# Fitting a helical minibinder to a YbjN domain

How does a small helical protein cover a surface that is both greasy and charged? On this YbjN domain-containing protein from Thermaceae, β-strands present methionines, leucines and phenylalanines among aspartates, lysines and glutamines. A binder has to cover the nonpolar side chains without stranding the polar ones.

Target sequence: MDGIGPLSRQRVGEVLQELGLRFLTDADGDFVVLLKENAANSMAMVMVSVQGSEDEILTIQAMVQNAPPLSSGEALGKANEWNATRRWPRAFVKDGHFFLDFHLDLEKGVHKELLKDVVATVLAGVSQFLLWLGGNGEEDTLRAILRRLSGSM

Starting binder sequence: MSEDDRIEKMKIMMSFLSELFDEAENEELEEIEEKMEKFEPKMEEEFAKYGGIISDRDIKLILMLVYWDLVEELEEEEEEEEEQ

The binder's 84 residues meet the target mainly through helices 1 and 3. Every structure and binding change here is a computer prediction, not a measurement. Each variant is built on and compared with the working design, the best so far. All replacements are in the binder.

## F21I

F21, on helix 1, rests against target M43. With isoleucine there, predicted binding is essentially unchanged, and we keep phenylalanine. I21 only grazes M43, while binder R57 gains a hydrogen bond to the target's T25 backbone and L17 and L61 each lose a contact. These shifts may cancel.

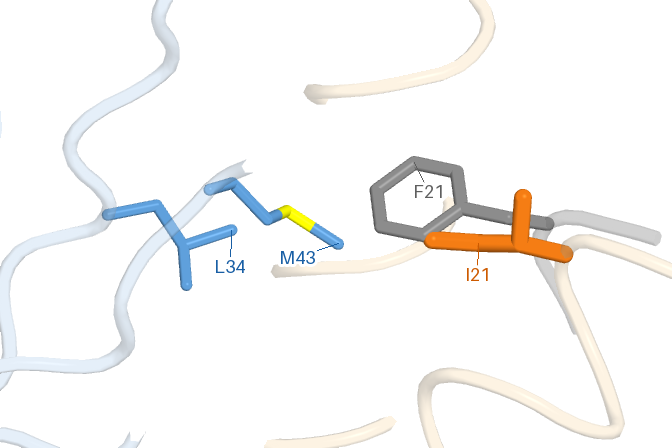
F21I near target L34 and M43, with the old side chain gray, the new one orange and target residues blue. The close-ups each come from a single predicted structure, whose polar contacts are dashed; some don't hold up in repeat predictions, and the text doesn't count them.

## L17N, R57S and D58E

L17 touches target M45. On helix 3, R57 leans on target A27, and D58 hydrogen-bonds to that residue's backbone. Predicted binding is far weaker, with no reliable docked arrangement. Polar asparagine may suit methionine poorly, but any of the three could be responsible.

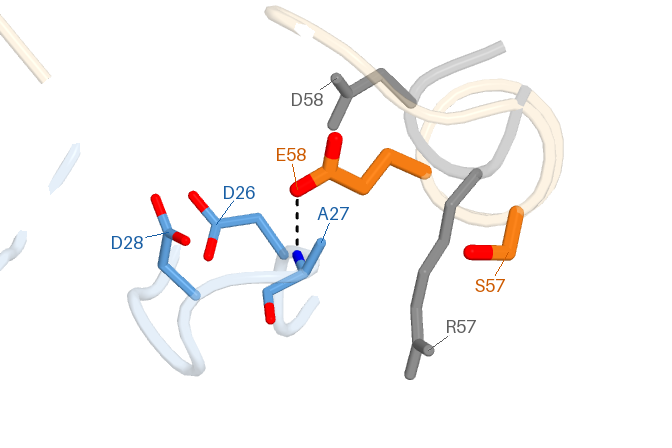
D58E and R57S beside target D26, A27 and D28.

## E3Q, I7A and K9L

On helix 1, E3 lies near the like-charged target D101, I7 contacts target F92, K94 and F99, and K9 pairs with target D26 and D28. The set is predicted to impair binding severely, leaving the placement uncertain. Lost nonpolar bulk and salt bridges plausibly outweigh any relief of repulsion.

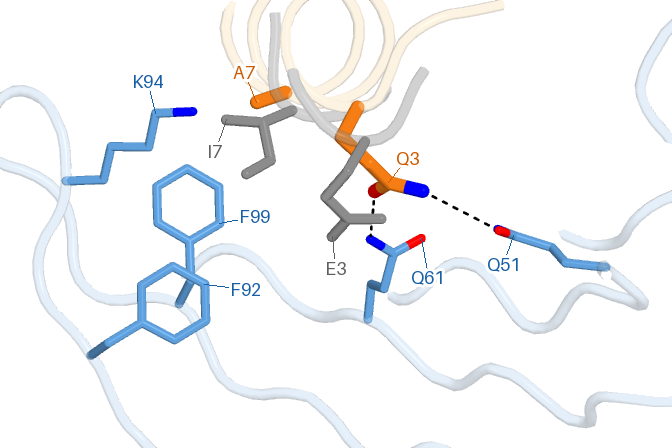
E3Q and I7A with target Q51, Q61, F92, K94 and F99.

## R6K, K9I and L61F

R6 engages target D30, Q51 and Q61, K9 holds its aspartate pair, and L61 lies over target L24, T25, D26 and V32. The modelled interaction gets much weaker, and no convincing complex emerges. Broken polar links or crowding by phenylalanine could each explain it.

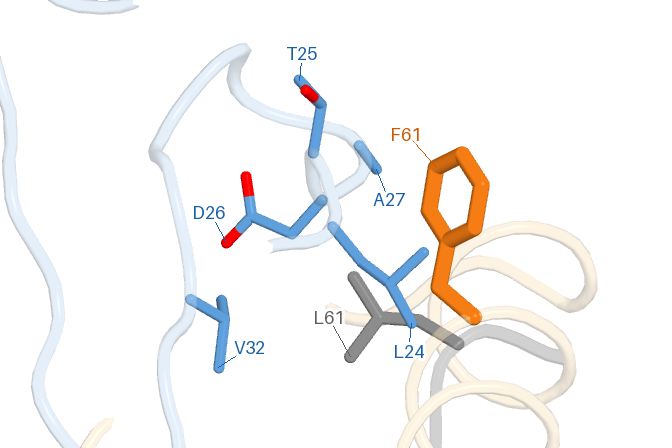
L61F overlaid on the working design's pose, with target L24, T25, D26, A27 and V32.

## D58G

D58 hydrogen-bonds to the backbone of target A27 but sits near another negative charge, target D26. Glycine makes this a far poorer predicted binder, without a dependable pose. The hydrogen bond may be worth the repulsion, or glycine's flexibility may loosen helix 3.

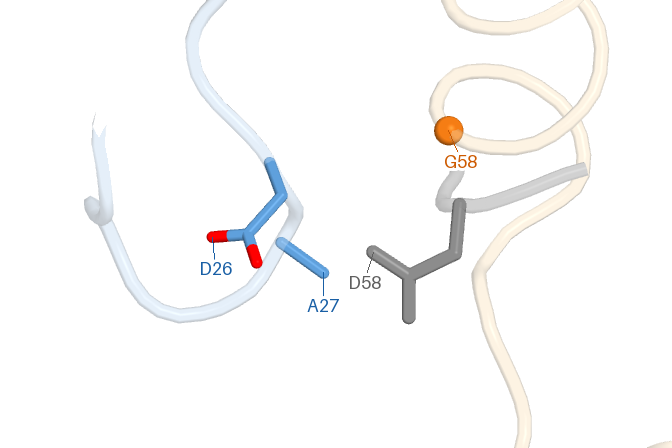
D58G overlaid on the working design's pose, beside target D26 and A27.

## R57K

R57 contacts target A27. Lysine is predicted to improve binding, and R57K enters the working design. K57 touches both D26 and A27, although binder L17 and L61 each give up a contact. Perhaps the slimmer side chain brings its positive charge more comfortably alongside this acidic stretch.

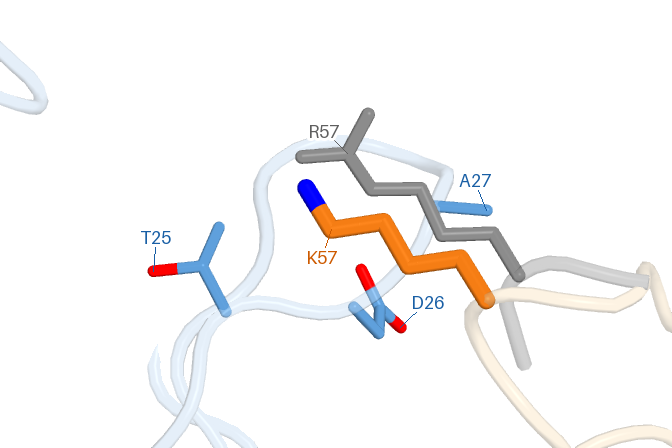
R57K with target T25, D26 and A27.

## M10A

M10 reaches from helix 1 to target M47, Q61, A62 and M63. With alanine, predicted binding is drastically reduced, and the binder finds no trustworthy position. A lone methyl group probably leaves empty the space that methionine fills against the sheet.

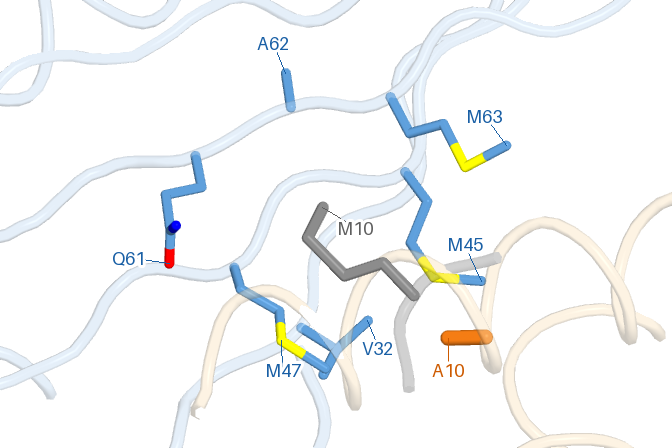
M10A overlaid on the working design's pose, among target V32, M45, M47, Q61, A62 and M63.

## M14I, F21T and L61M

M14 contacts target M45, M63 and Q65; F21 now touches target L34 and M43; L61 covers target L24, D26 and V32. Predicted binding is weaker. I14 keeps its partners and adds M43, and M61 keeps its own, but T21 has no lasting target contact. That loss is a plausible cause, though it is not tested alone.

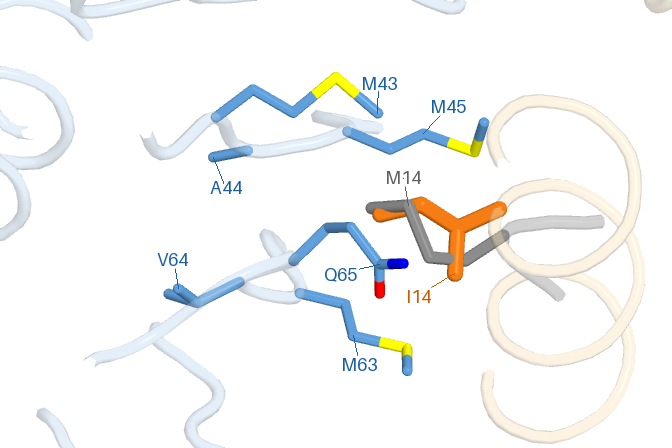
M14I with target M43, A44, M45, M63, V64 and Q65.

## M10W, K11I and E72Q

M10 sits against the sheet, K11 touches target M63 and F99 while pairing with target D95, and E72 pairs with target R22. This is a much poorer predicted binder, with no credible docking. Tryptophan may be too bulky, and the charges behind two salt bridges disappear as well.

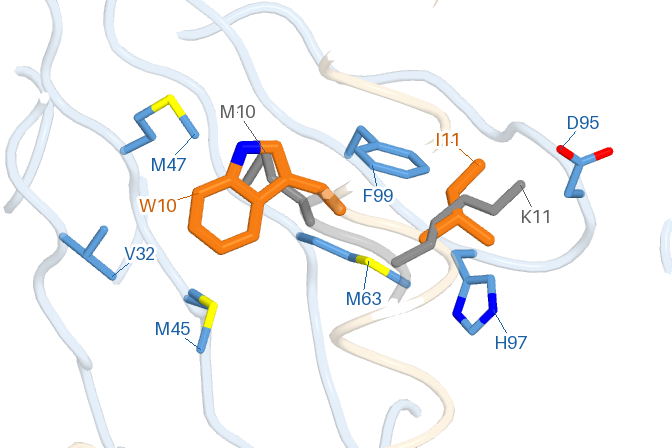
M10W and K11I with target V32, M45, M47, M63, D95, H97 and F99.

## M13L, L17T and K57A

In the working design, M13 touches target M45 and M47, L17 meets target L34, and K57 spans target D26 and A27. The modelled interaction gets weaker. L13 retains only M45, T17 merely brushes M45, and A57 retains only A27. The shorter side chains seem to cover too little surface.

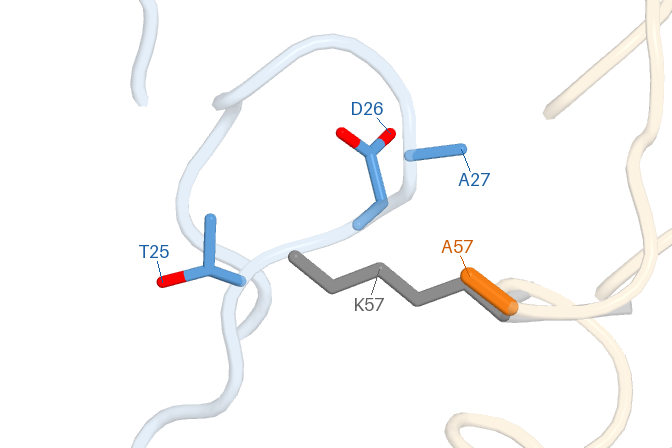
K57A beside target T25, D26 and A27.

## K57Y, L65M and E73Q

K57 lies against target D26 and A27, L65 touches target L24, and E73 forms a salt bridge with target K36. Together, the replacements are predicted to impair binding. Y57 keeps both contacts and hydrogen-bonds to the target's T25 backbone, M65 shifts to target V32 and L34, and Q73 scarcely reaches K36. Losing complementary charges may cost more than the new contacts repay.

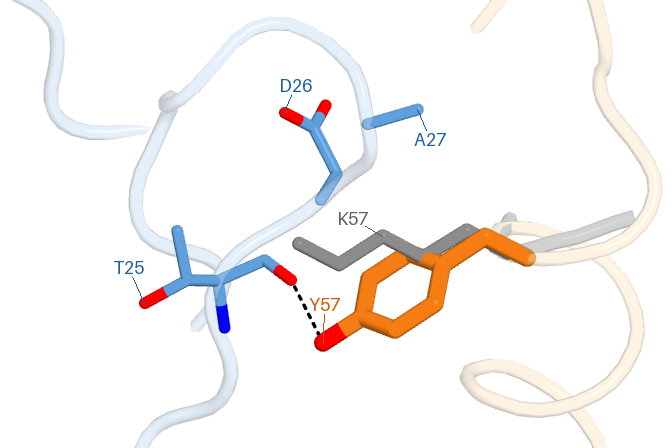
K57Y beside target T25, D26 and A27.

## M1R, F21L and P41A

M1, at the binder's N-terminus, touches target D28, and F21 contacts target L34 and M43. P41, in helix 2, has no persistent target partner. Predicted binding is stronger, and all three are carried forward. R1 adds a salt bridge to D28, L21 retains M43, and A41 stays off the interface. The new charge pair may help, as may removing a proline from a helix; we cannot divide the credit.

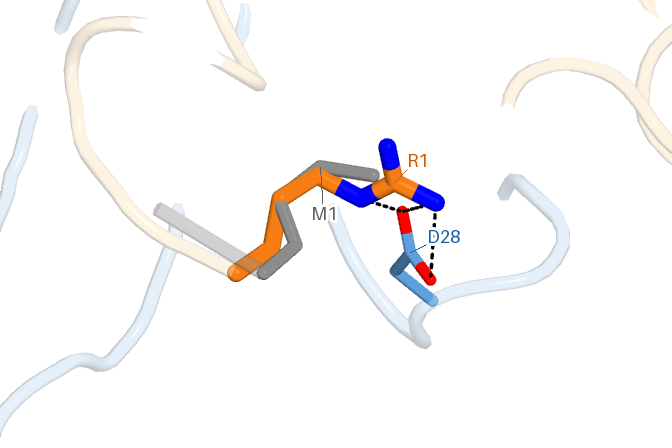
M1R next to target D28.

## R6G, K9R and M14L

R6 now hydrogen-bonds to target Q51 and Q61, K9 pairs with target D26 and D28, and M14 contacts target M45, M63 and Q65. Predicted binding is sharply reduced, and the pose cannot be settled. Glycine removes the hydrogen-bonding side chain and may fray helix 1, though the two conservative replacements could also contribute.

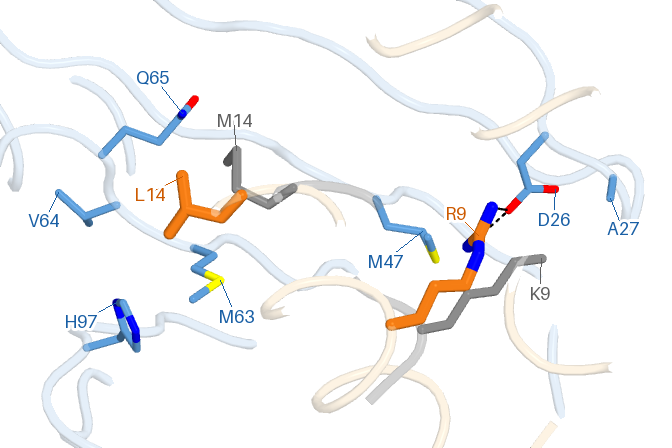
M14L and K9R with target D26, A27, M47, M63, V64, Q65 and H97.

## I53L, S55A and M64Q

In the loop before helix 3, I53 makes no stable target contact and S55 skims target A27. M64, on the helix, touches target L24. The variant is a better predicted binder and becomes the working design. All three positions behave much as before, while binder M14 gains target A44. These contacts do little to explain the gain.

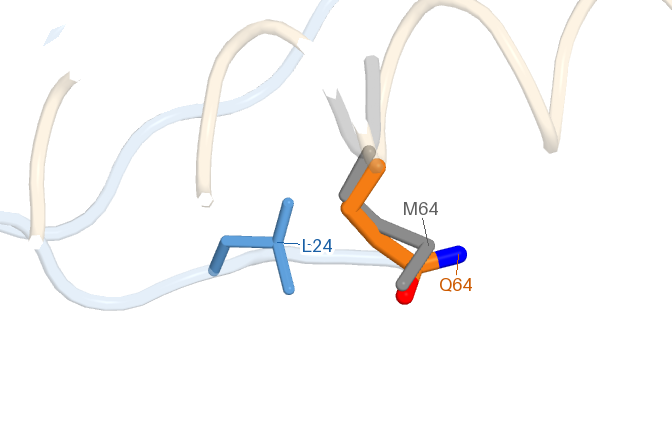
M64Q against target L24.

## E3Q, I7L and E81A

E3 now hydrogen-bonds to target Q61 while remaining near target D101, I7 contacts target K94 and F99, and E81 has no regular target partner. Predicted binding is about the same, so the working design stands. Q3 makes only glancing contacts, L7 adds target F92, and binder R6 trades its glutamine hydrogen bonds for a salt bridge to target D30. Gains and losses seem to balance. This also makes E3Q a less likely culprit in its earlier pairing with I7A and K9L.

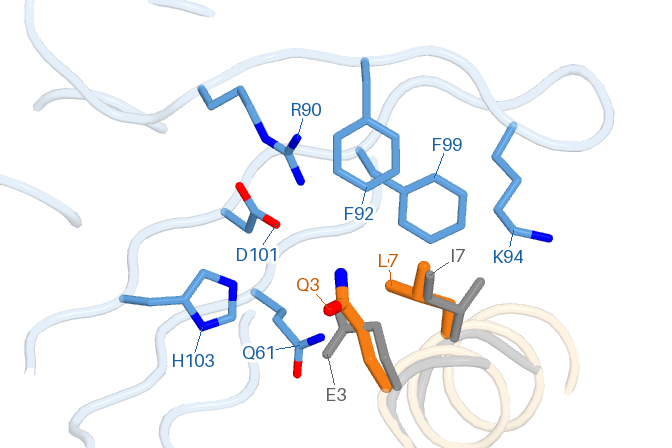
I7L and E3Q with target Q61, R90, F92, K94, F99, D101 and H103.

## M10N, M14Q and L61M

M10 and M14 together cover target M43, M45, M47, M63 and their neighbors, while L61 contacts target L24, D26 and V32. The modelled interaction gets far weaker, with no well-defined complex. Polar amides over a methionine patch are the likely problem, since L61M appeared earlier in a variant that still docked.

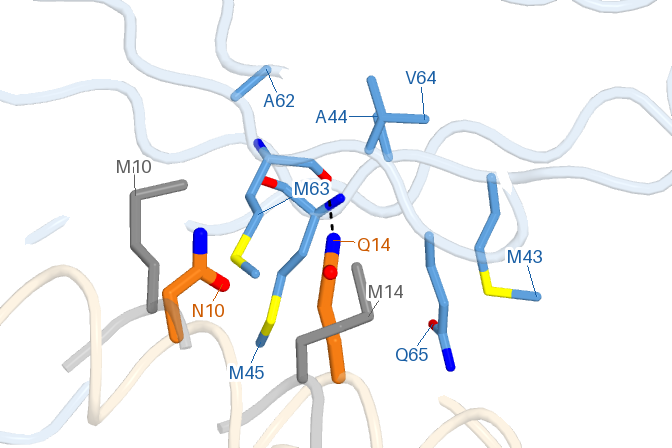
M14Q and M10N with target M43, A44, M45, A62, M63, V64 and Q65.

## What this target wants

The best design carries M1R, F21L, P41A, I53L, S55A, R57K and M64Q. Its predicted binding is far stronger than the starting binder's, and its interface is modelled with confidence.

Final binder sequence: RSEDDRIEKMKIMMSFLSELLDEAENEELEEIEEKMEKFEAKMEEEFAKYGGLIADKDIKLILQLVYWDLVEELEEEEEEEEEQ

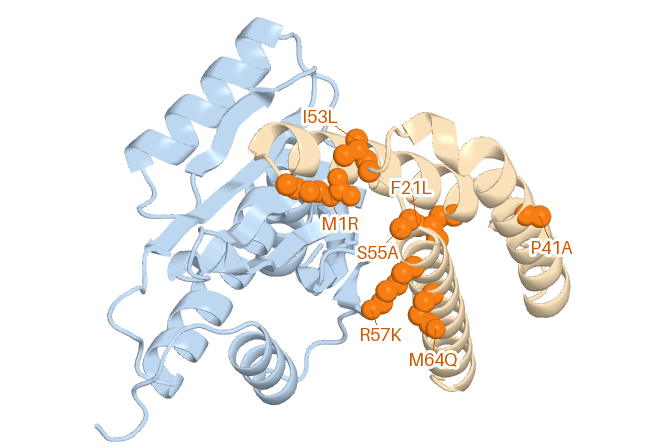
The final complex, with the target pale blue, the binder pale orange and side chains that differ from the start as orange spheres.

The predictions favor a nonpolar face on helix 1. Binder M10 is the clearest anchor, joined by M13 and M14 over the target's methionines, with sizable hydrophobic side chains at 7, 17 and 21. On helix 3, L61, L65 and W68 cover the area around target L24.

Around that core, they favor complementary polar groups: binder R1, K9 and K57 by target D26 and D28, K11 by target D95, R6 by target Q51 and Q61, and D69, E72 and E73 by target K36 and R22.

Single replacements support lysine at binder position 57 and argue against alanine at 10 or glycine at 58, even though D58 sits near a like charge. Grouped replacements suggest, less firmly, avoiding small or polar residues in the hydrophobic face, tryptophan at 10, glycine at 6 and the removal of salt bridges.